# Reading a nanobody interface on a cupin domain, swap by swap

The surface this nanobody covers is a patch of beta strands, bordered by loops and a short helix. It offers a mix of small hydrophobic spots, polar side chains and charges. It belongs to an (S)-ureidoglycine aminohydrolase cupin domain-containing protein from Pseudomonadota.

Target sequence: MSILTIVDFSAPAKESSEYMPKAEAVLAGDPLQMVHTHFASPCGQLAAGTWEGTCGQWAVNFTESEYCEILEGVSVIRDADGVAKTVRAGDRFLIPAGFKGTWEVVEPCRKVFVSVEFKG

Starting nanobody: QVQLQESGGGLVQAGGSLRLSCAASGSISSIDFMGWYRQAPGKEREFVAAIFRGGSTYYRDSVKGRFTISRDNAKNTVYLQMNSLKPEDTAVYYCAAIELPYFGGYAYWGQGTQVTVSS

Folding the sequences together gives this model.
Amino acid sequence: MSILTIVDFSAPAKESSEYMPKAEAVLAGDPLQMVHTHFASPCGQLAAGTWEGTCGQWAVNFTESEYCEILEGVSVIRDADGVAKTVRAGDRFLIPAGFKGTWEVVEPCRKVFVSVEFKG
Amino acid sequence: QVQLQESGGGLVQAGGSLRLSCAASGSISSIDFMGWYRQAPGKEREFVAAIFRGGSTYYRDSVKGRFTISRDNAKNTVYLQMNSLKPEDTAVYYCAAIELPYFGGYAYWGQGTQVTVSS
């Protein structure tokens, strides 16, 4: 395989998409999200890129395991009991598949992500 | 299949209180949170309050401190205690049960109950 098959996130993304959570899941603000997909496997089980979010709070169900590295901003992740984890630039973590709760963007937030969905 | 039945709406003077109830039945084990939404004439439906399966609660800023959402798990019923009501709280209040599957959310809605707050 060529060196050119290595995906460089500093290069332009192959696809960019703008999302809003479903209205029923939005609990505060207008949390607009932009996803820049740098890689998606043909089988759909692996995706990687960058994500940006504006201030707001919405209910989440992570059906995929997701590695996150926060590049800018501040977010607060809460579980179903309301227990909070604040994340900010430099933080690296993995959200396991099955996690449910809320994601709140407190300061406009940007992250690198790698998501894996195991299709059993 | 989730069915929601709201009750407790009505006409009340400003400064008064009402308690809304929402009884849930059917396949409720998959519901991630329940909440209250409201819609005034000519406006879009807006979030009011939510309670998650784990018990955490969230409120629209304009109702914080005045409204309290709670749940009786034995009765599968969610309540909205509305205190210090203002004319701007006038709306049809809808109970919702939200399931967050892999793709998109899935919402079940009640029929709505009118709340009217007079001067």

All structures and binding outcomes here are computed estimates, and none has been measured. Residues are numbered sequentially along each chain, without an antibody numbering scheme.

In the starting model, all three of the nanobody's binding loops (CDR1, CDR2 and CDR3) reach the target's strands. Its framework joins in too: Y37 and W109 lie against the target's helical E24, and F47 meets the target's L27. Each variant is made from the best design so far, the incumbent, and compared with it.

## 1. What does F52D + Y102S do?

Prediction: The pair is damaging, and the starting design remains the incumbent.

F52 in CDR2 rests on target L27, A59, G101 and T102, while Y102 in CDR3 leans on target T63. Both rings give way to short polar side chains, and the variant cannot be placed on the target with confidence. Putting a charge on the largely nonpolar patch under F52 is plausibly costly, but the two swaps cannot be judged separately here.

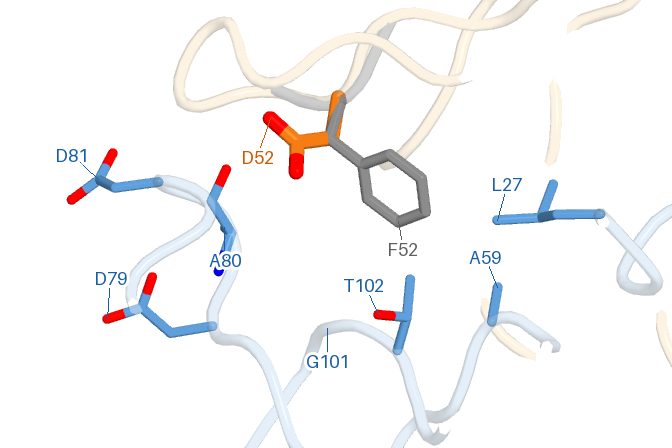
F52D laid onto the incumbent's pose, with the old side chain in gray, the new one in orange and target residues, including L27, A59 and T102, in blue. Here and below, any dashes link polar atoms that lie close in one sampled model; the description keeps to bonds found in a majority of the models.

## 2. How does D32N fare?

Prediction: The variant ranks lower and is set aside.

D32 in CDR1 sits against target K100 and forms a salt bridge with it. Asparagine has almost the same size and shape as aspartate but carries no charge, and with it the model finds no reliable pose. That suggests the charge pairing is what matters here.

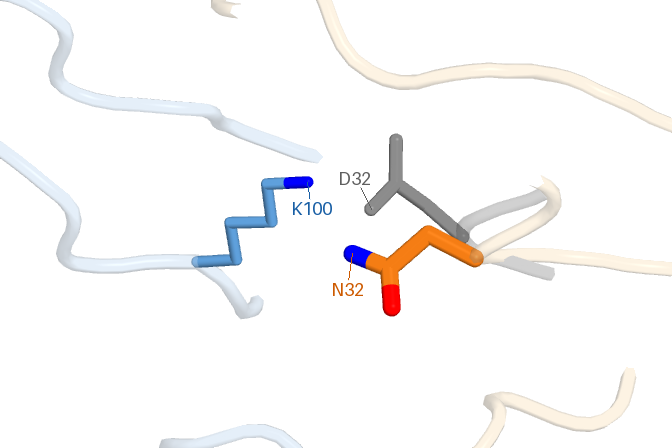
D32N beside target K100, with the variant laid onto the incumbent's pose.

## 3. What about D32Y?

Prediction: The modelled interaction gets weaker, so D32 stays.

A tyrosine ring can in principle lie along a lysine such as target K100, but it cannot reproduce the aspartate's salt bridge. No dependable complex emerges. With both a small and a large neutral replacement falling short, the lost charge is the simplest shared explanation.

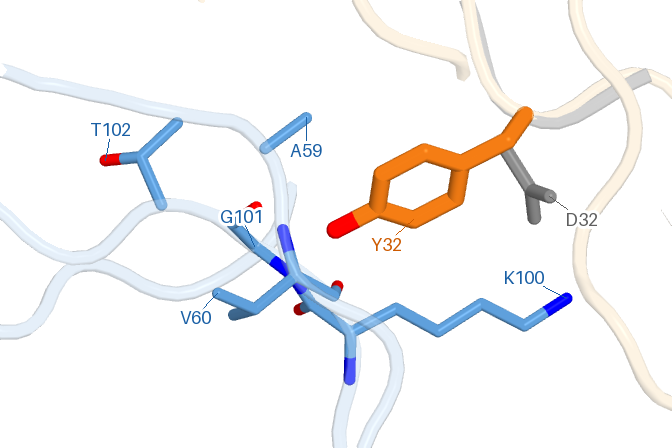
D32Y overlaid on the incumbent's pose, near target A59, V60 and K100.

## 4. Does I98L make a difference?

Prediction: The effect is negative, and the incumbent is unchanged.

I98 in CDR3 touches E24 on the target's helix. Leucine has the same atoms but branches one carbon farther from the backbone, which may alter that fit or the shape of the loop. The variant's placement is uncertain, so the contacts cannot settle the cause.

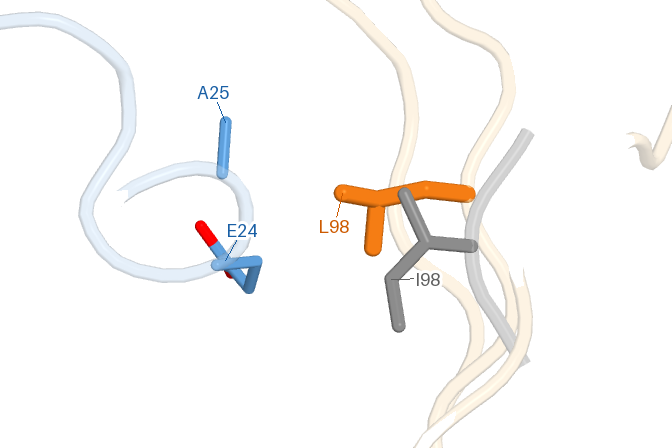
I98L next to target E24 and A25.

## 5. What happens with G104L?

Prediction: This swap ranks lower and is dropped.

G104 in CDR3 only grazes target K22. Leucine offers more surface, yet yields no convincing bound arrangement. Glycine can adopt backbone angles that other residues find difficult, so the loop may need that freedom, or may simply lack room for a side chain.

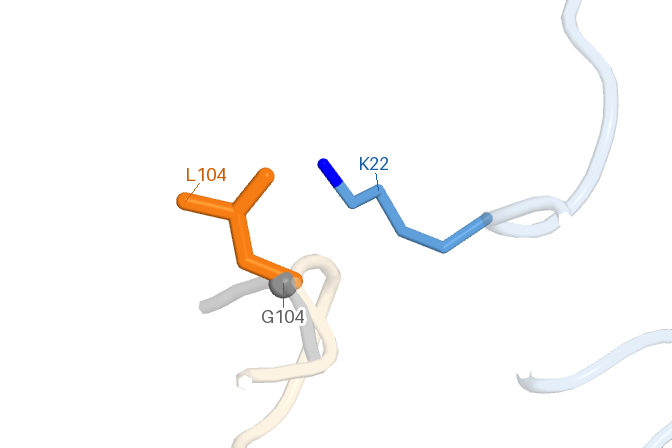
G104L shown with target K22.

## 6. How does L100S compare?

Prediction: The modelled interaction weakens, and L100 is retained.

This CDR3 leucine lies against target A59 and N61, and its backbone hydrogen-bonds to N61. Serine has the same backbone groups but little nonpolar surface, and the variant has no trustworthy pose. The leucine's packing may help hold the backbone where that bond can form.

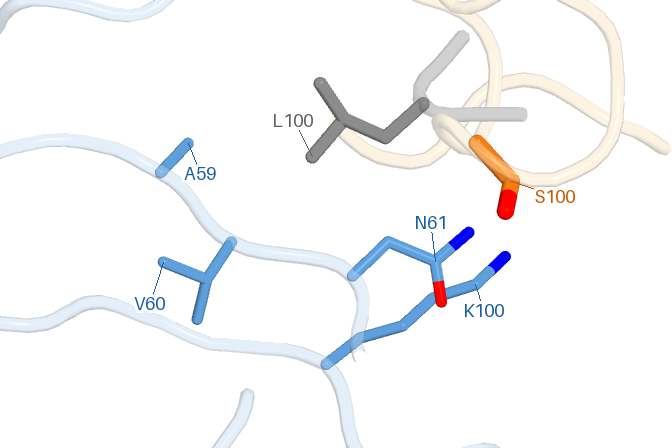
L100S laid onto the incumbent's pose, with target A59, V60, N61 and K100.

## 7. What is the effect of G54S?

Prediction: The swap is damaging, so the glycine stays.

G54 in CDR2 brushes A80 and D81 in a target loop. Even serine's small side chain leaves the binding geometry unresolved. Such light contact does not explain the result, though a tight approach to the target or a turn that favors glycine could.

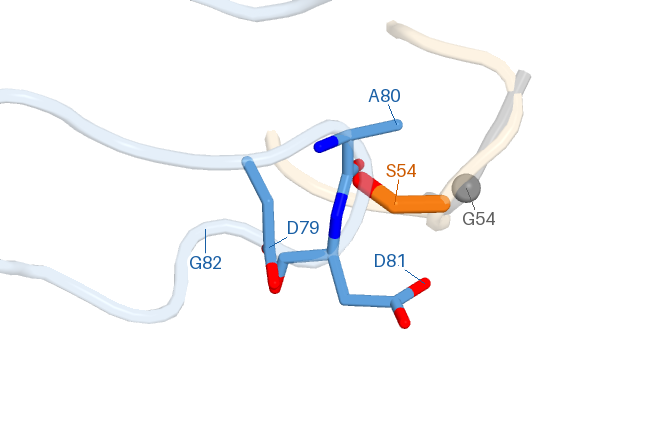
G54S overlaid on the incumbent's pose, beside target residues D79 to G82.

## 8. Where does G105R rank?

Prediction: It ranks below the incumbent and is not kept.

G105 in CDR3 makes only glancing contact with target K22. Arginine brings a long, positively charged side chain close to that lysine, and the model cannot settle on a pose. Charge repulsion and crowding are both reasonable suspects.

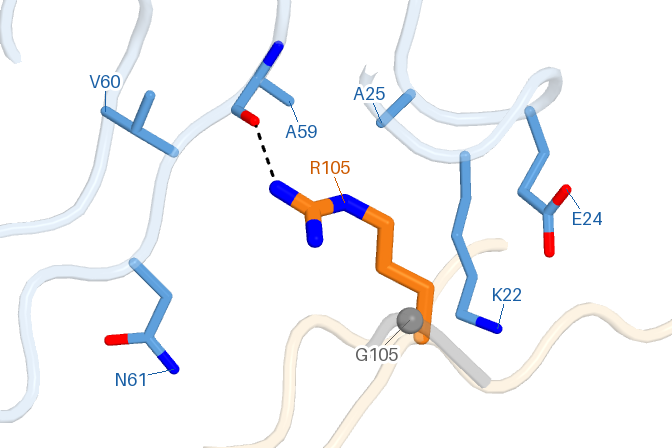
G105R with surrounding target residues, including K22, E24 and N61.

## 9. What comes of G54K + L100Y?

Prediction: The combined effect is negative, and the starting design carries on.

Lysine adds length and charge to CDR2 where glycine skimmed target A80 and D81. In CDR3, tyrosine puts a broad ring where leucine met target A59 and N61. A lysine might seem a natural partner for D81, but there is no reliable complex to support that pairing. Either swap, or both, could be responsible.

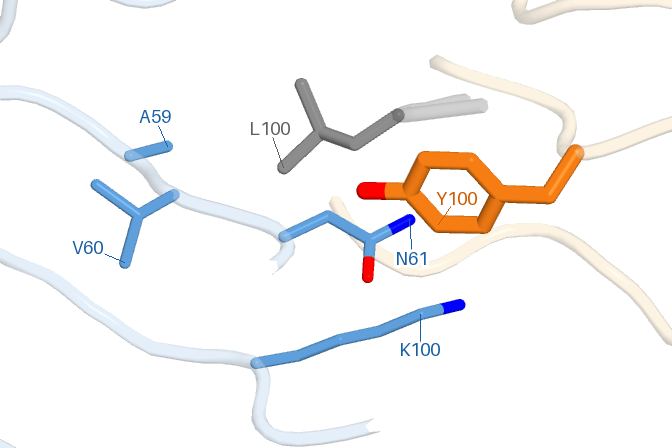
L100Y laid onto the incumbent's pose, near target A59, V60, N61 and K100.

## 10. What does G105P do?

Prediction: The modelled interaction gets much stronger, and this variant becomes the incumbent.

Where the CDR3 glycine scarcely reached target K22, proline packs against it. A lysine's charge sits at the end of a hydrocarbon stalk, which makes a suitable surface for proline's compact, nonpolar ring. Proline also restricts the backbone, so it may hold CDR3 in a shape that fits. Arginine at this position offered neither the compactness nor the rigidity.

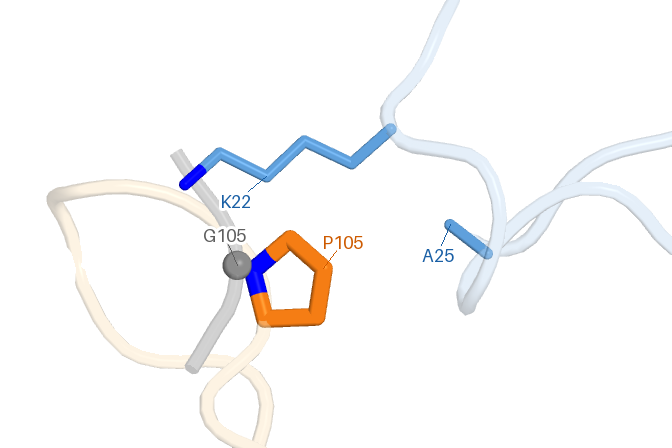
G105P beside target K22 and A25.

## 11. How does A50I + Y102N fare?

Prediction: The pair ranks lower, leaving the G105P design in place.

In CDR2, isoleucine turns alanine's faint contact with target L27 into real packing. In CDR3, asparagine still touches target T63, as tyrosine did.

The neighbors shift as well. Binder F52 loses target L27 and picks up A80 and G101, while binder Y58 gains a hydrogen bond to target T102. The isoleucine may be nudging F52 off a better resting place, although the loss of the ring at binder position 102 could also contribute. New contacts do not necessarily add up to a better interface.

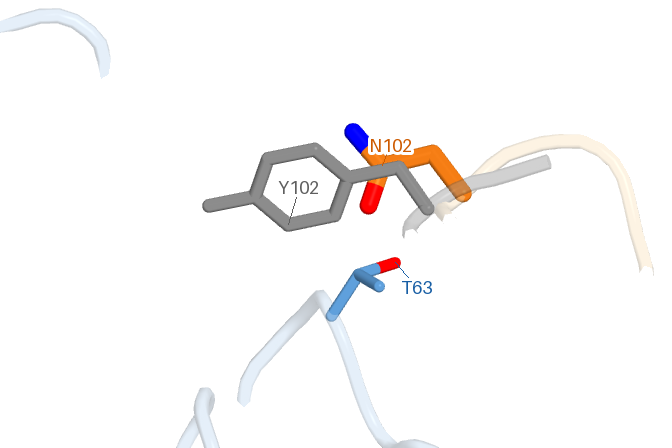
Y102N shown with target T63.

## 12. What about Y102K?

Prediction: The swap is advantageous and joins G105P in the incumbent.

Lysine preserves the tyrosine's contact with target T63 and adds a salt bridge to E117, in a target loop. Nearby, binder P105 gains contact with target E24. Lysine seems suited to both jobs at this CDR3 position: its carbon chain supplies packing, and its charged tip reaches an acid. Tyrosine, serine and asparagine cannot provide that charge.

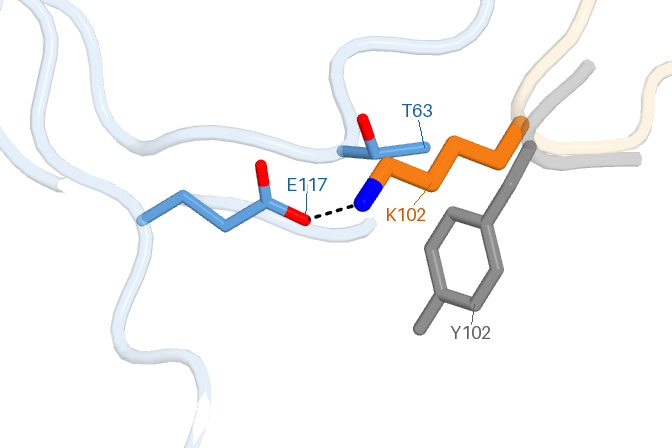
Y102K with target T63 and E117.

## 13. What happens with F52G?

Prediction: The effect is strongly negative, and F52 stays.

In the incumbent, this CDR2 ring spans target L27, A59 and T102. Glycine removes the side chain altogether, and no credible pose remains. Because the swap is made alone, it is good evidence that the phenylalanine matters, probably by covering a nonpolar patch, though a floppier CDR2 could add to the cost.

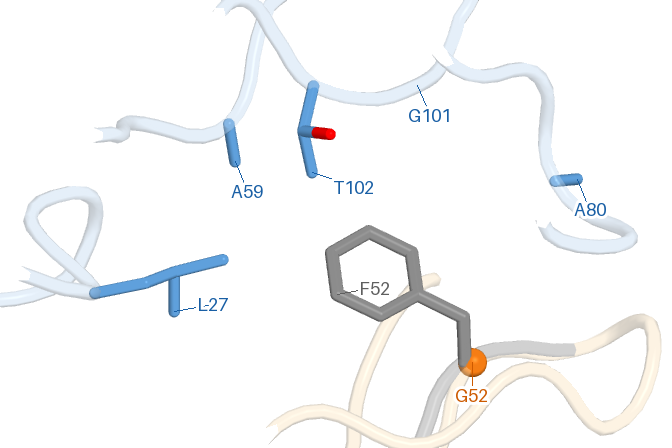
F52G among target residues including L27, A59 and T102.

## 14. How does P105Q compare?

Prediction: The modelled interaction gets weaker, so the proline is kept.

The incumbent's P105 nestles against target K22, E24 and A25, at and beside the helix. Glutamine manages only a light touch on K22. Binder I98 picks up contact with target E24, apparently too little to compensate. Alongside glycine and arginine, this result points to a preference for proline's rigid, close-fitting ring.

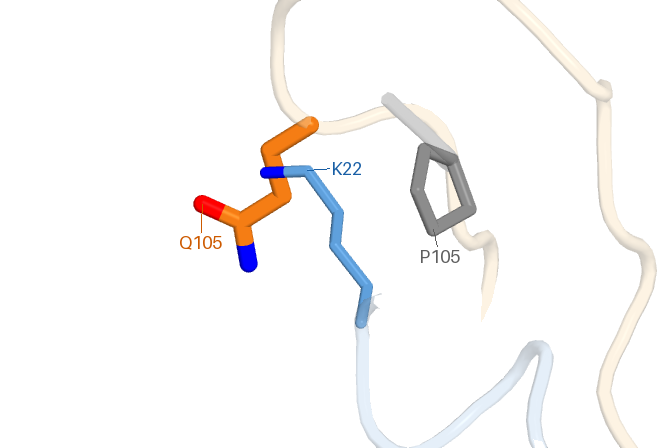
P105Q near target K22, with the incumbent laid onto the variant's pose.

## 15. Where does G54Y + L100Q rank?

Prediction: It ranks far lower, and neither swap is carried forward.

In the current incumbent, G54 makes a backbone-to-backbone hydrogen bond with target A80, a close approach that a tyrosine could disturb. Binder L100 rests on target A59 and bonds through its backbone to N61, and glutamine makes that side chain polar. The variant has no well-defined pose, and the loss cannot be divided between the two changes.

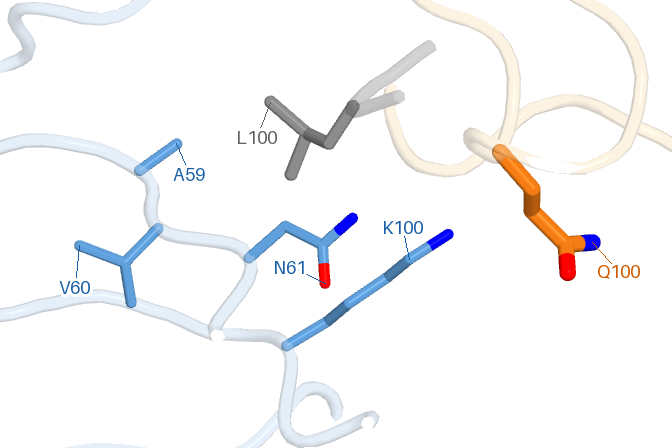
L100Q overlaid on the incumbent's pose, with target A59, V60, N61 and K100.

## 16. What is the effect of L100H?

Prediction: The swap is severely damaging, and the incumbent stands.

Histidine puts a flat, polar ring in place of the leucine on target A59. The complex can no longer be modelled confidently, so the fate of the backbone bond to target N61 is unknown. Serine, tyrosine, glutamine and histidine all bring polar groups and different shapes, which suggests this spot prefers an aliphatic side chain of about leucine's size.

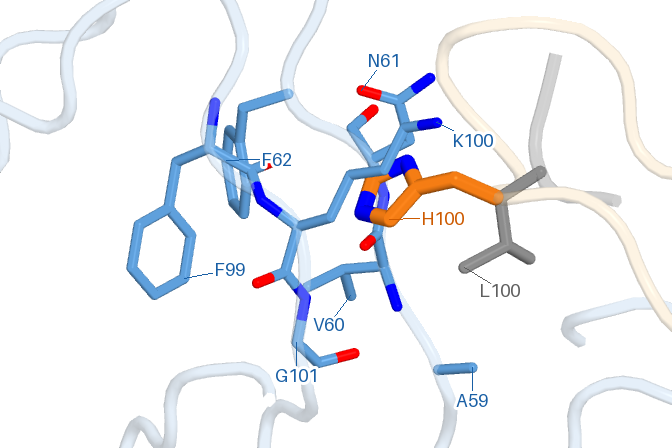
L100H laid onto the incumbent's pose, among target residues including A59, N61 and K100.

## 17. What comes of S56V + P101L?

Prediction: The effect is positive, and both swaps enter the incumbent.

S56 in CDR2 hydrogen-bonds to the backbone of target A80 and touches D81. Valine gives up that bond but lies across A80, D81 and G82. In CDR3, leucine at 101 barely reaches target N61, just like the proline it replaces. Framework W109 also regains contact with target E24.

Valine's broader packing is a tempting explanation, since a hydrogen bond at a protein surface must compete with water. But removing a proline could also let CDR3 settle differently, so the credit belongs to the pair.

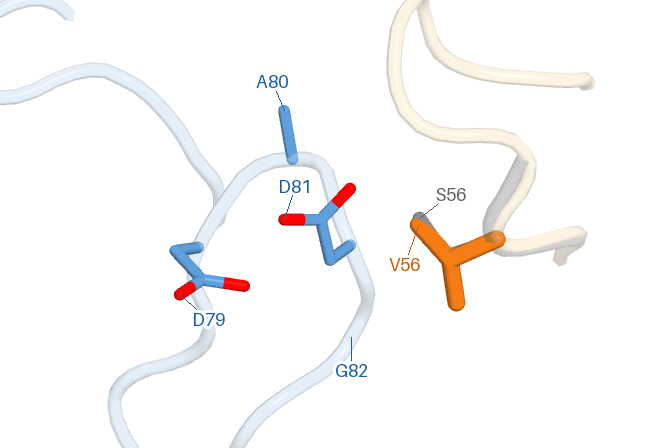
S56V beside target D79, A80, D81 and G82.

## The resulting design

The best design of the series carries S56V + P101L + Y102K + G105P. It ranks far higher than the start, and its interface is predicted with confidence.

Final nanobody: QVQLQESGGGLVQAGGSLRLSCAASGSISSIDFMGWYRQAPGKEREFVAAIFRGGVTYYRDSVKGRFTISRDNAKNTVYLQMNSLKPEDTAVYYCAAIELLKFGPYAYWGQGTQVTVSS

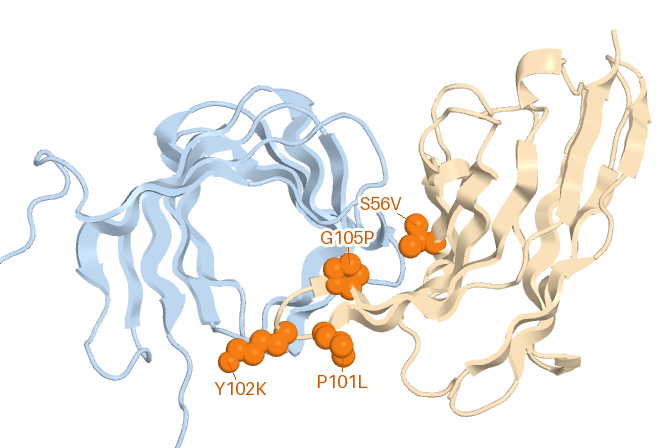
The whole final complex, with the target in pale blue, the nanobody in pale orange and the side chains that differ from the start as orange spheres.

## What this target wants from a binder

The predictions favor a hydrophobic center over target L27 and A59. On the binder, that means an aromatic F52 and an aliphatic L100, whose backbone also bonds to target N61. Binder F33, F47 and Y58 add to this cover, and Y37 and W109 meet target E24, though none of these five is tested by a swap.

Around that center, the models favor complementary charges: an acid at binder position 32 for target K100, and a lysine at binder position 102 for target E117. Beside the helix they prefer a proline at binder position 105, against target K22 and E24, which gives the largest predicted gain. Valine at 56, along the target's A80 loop, is favored together with leucine at 101.

The predictions argue against neutralizing the binder's D32, stripping the ring from F52, putting polar side chains at 100 or placing long, flexible ones at 105. They also favor keeping isoleucine over leucine at 98, and leaving the glycines at 54 and 104, where the loops appear to need either room or backbone freedom.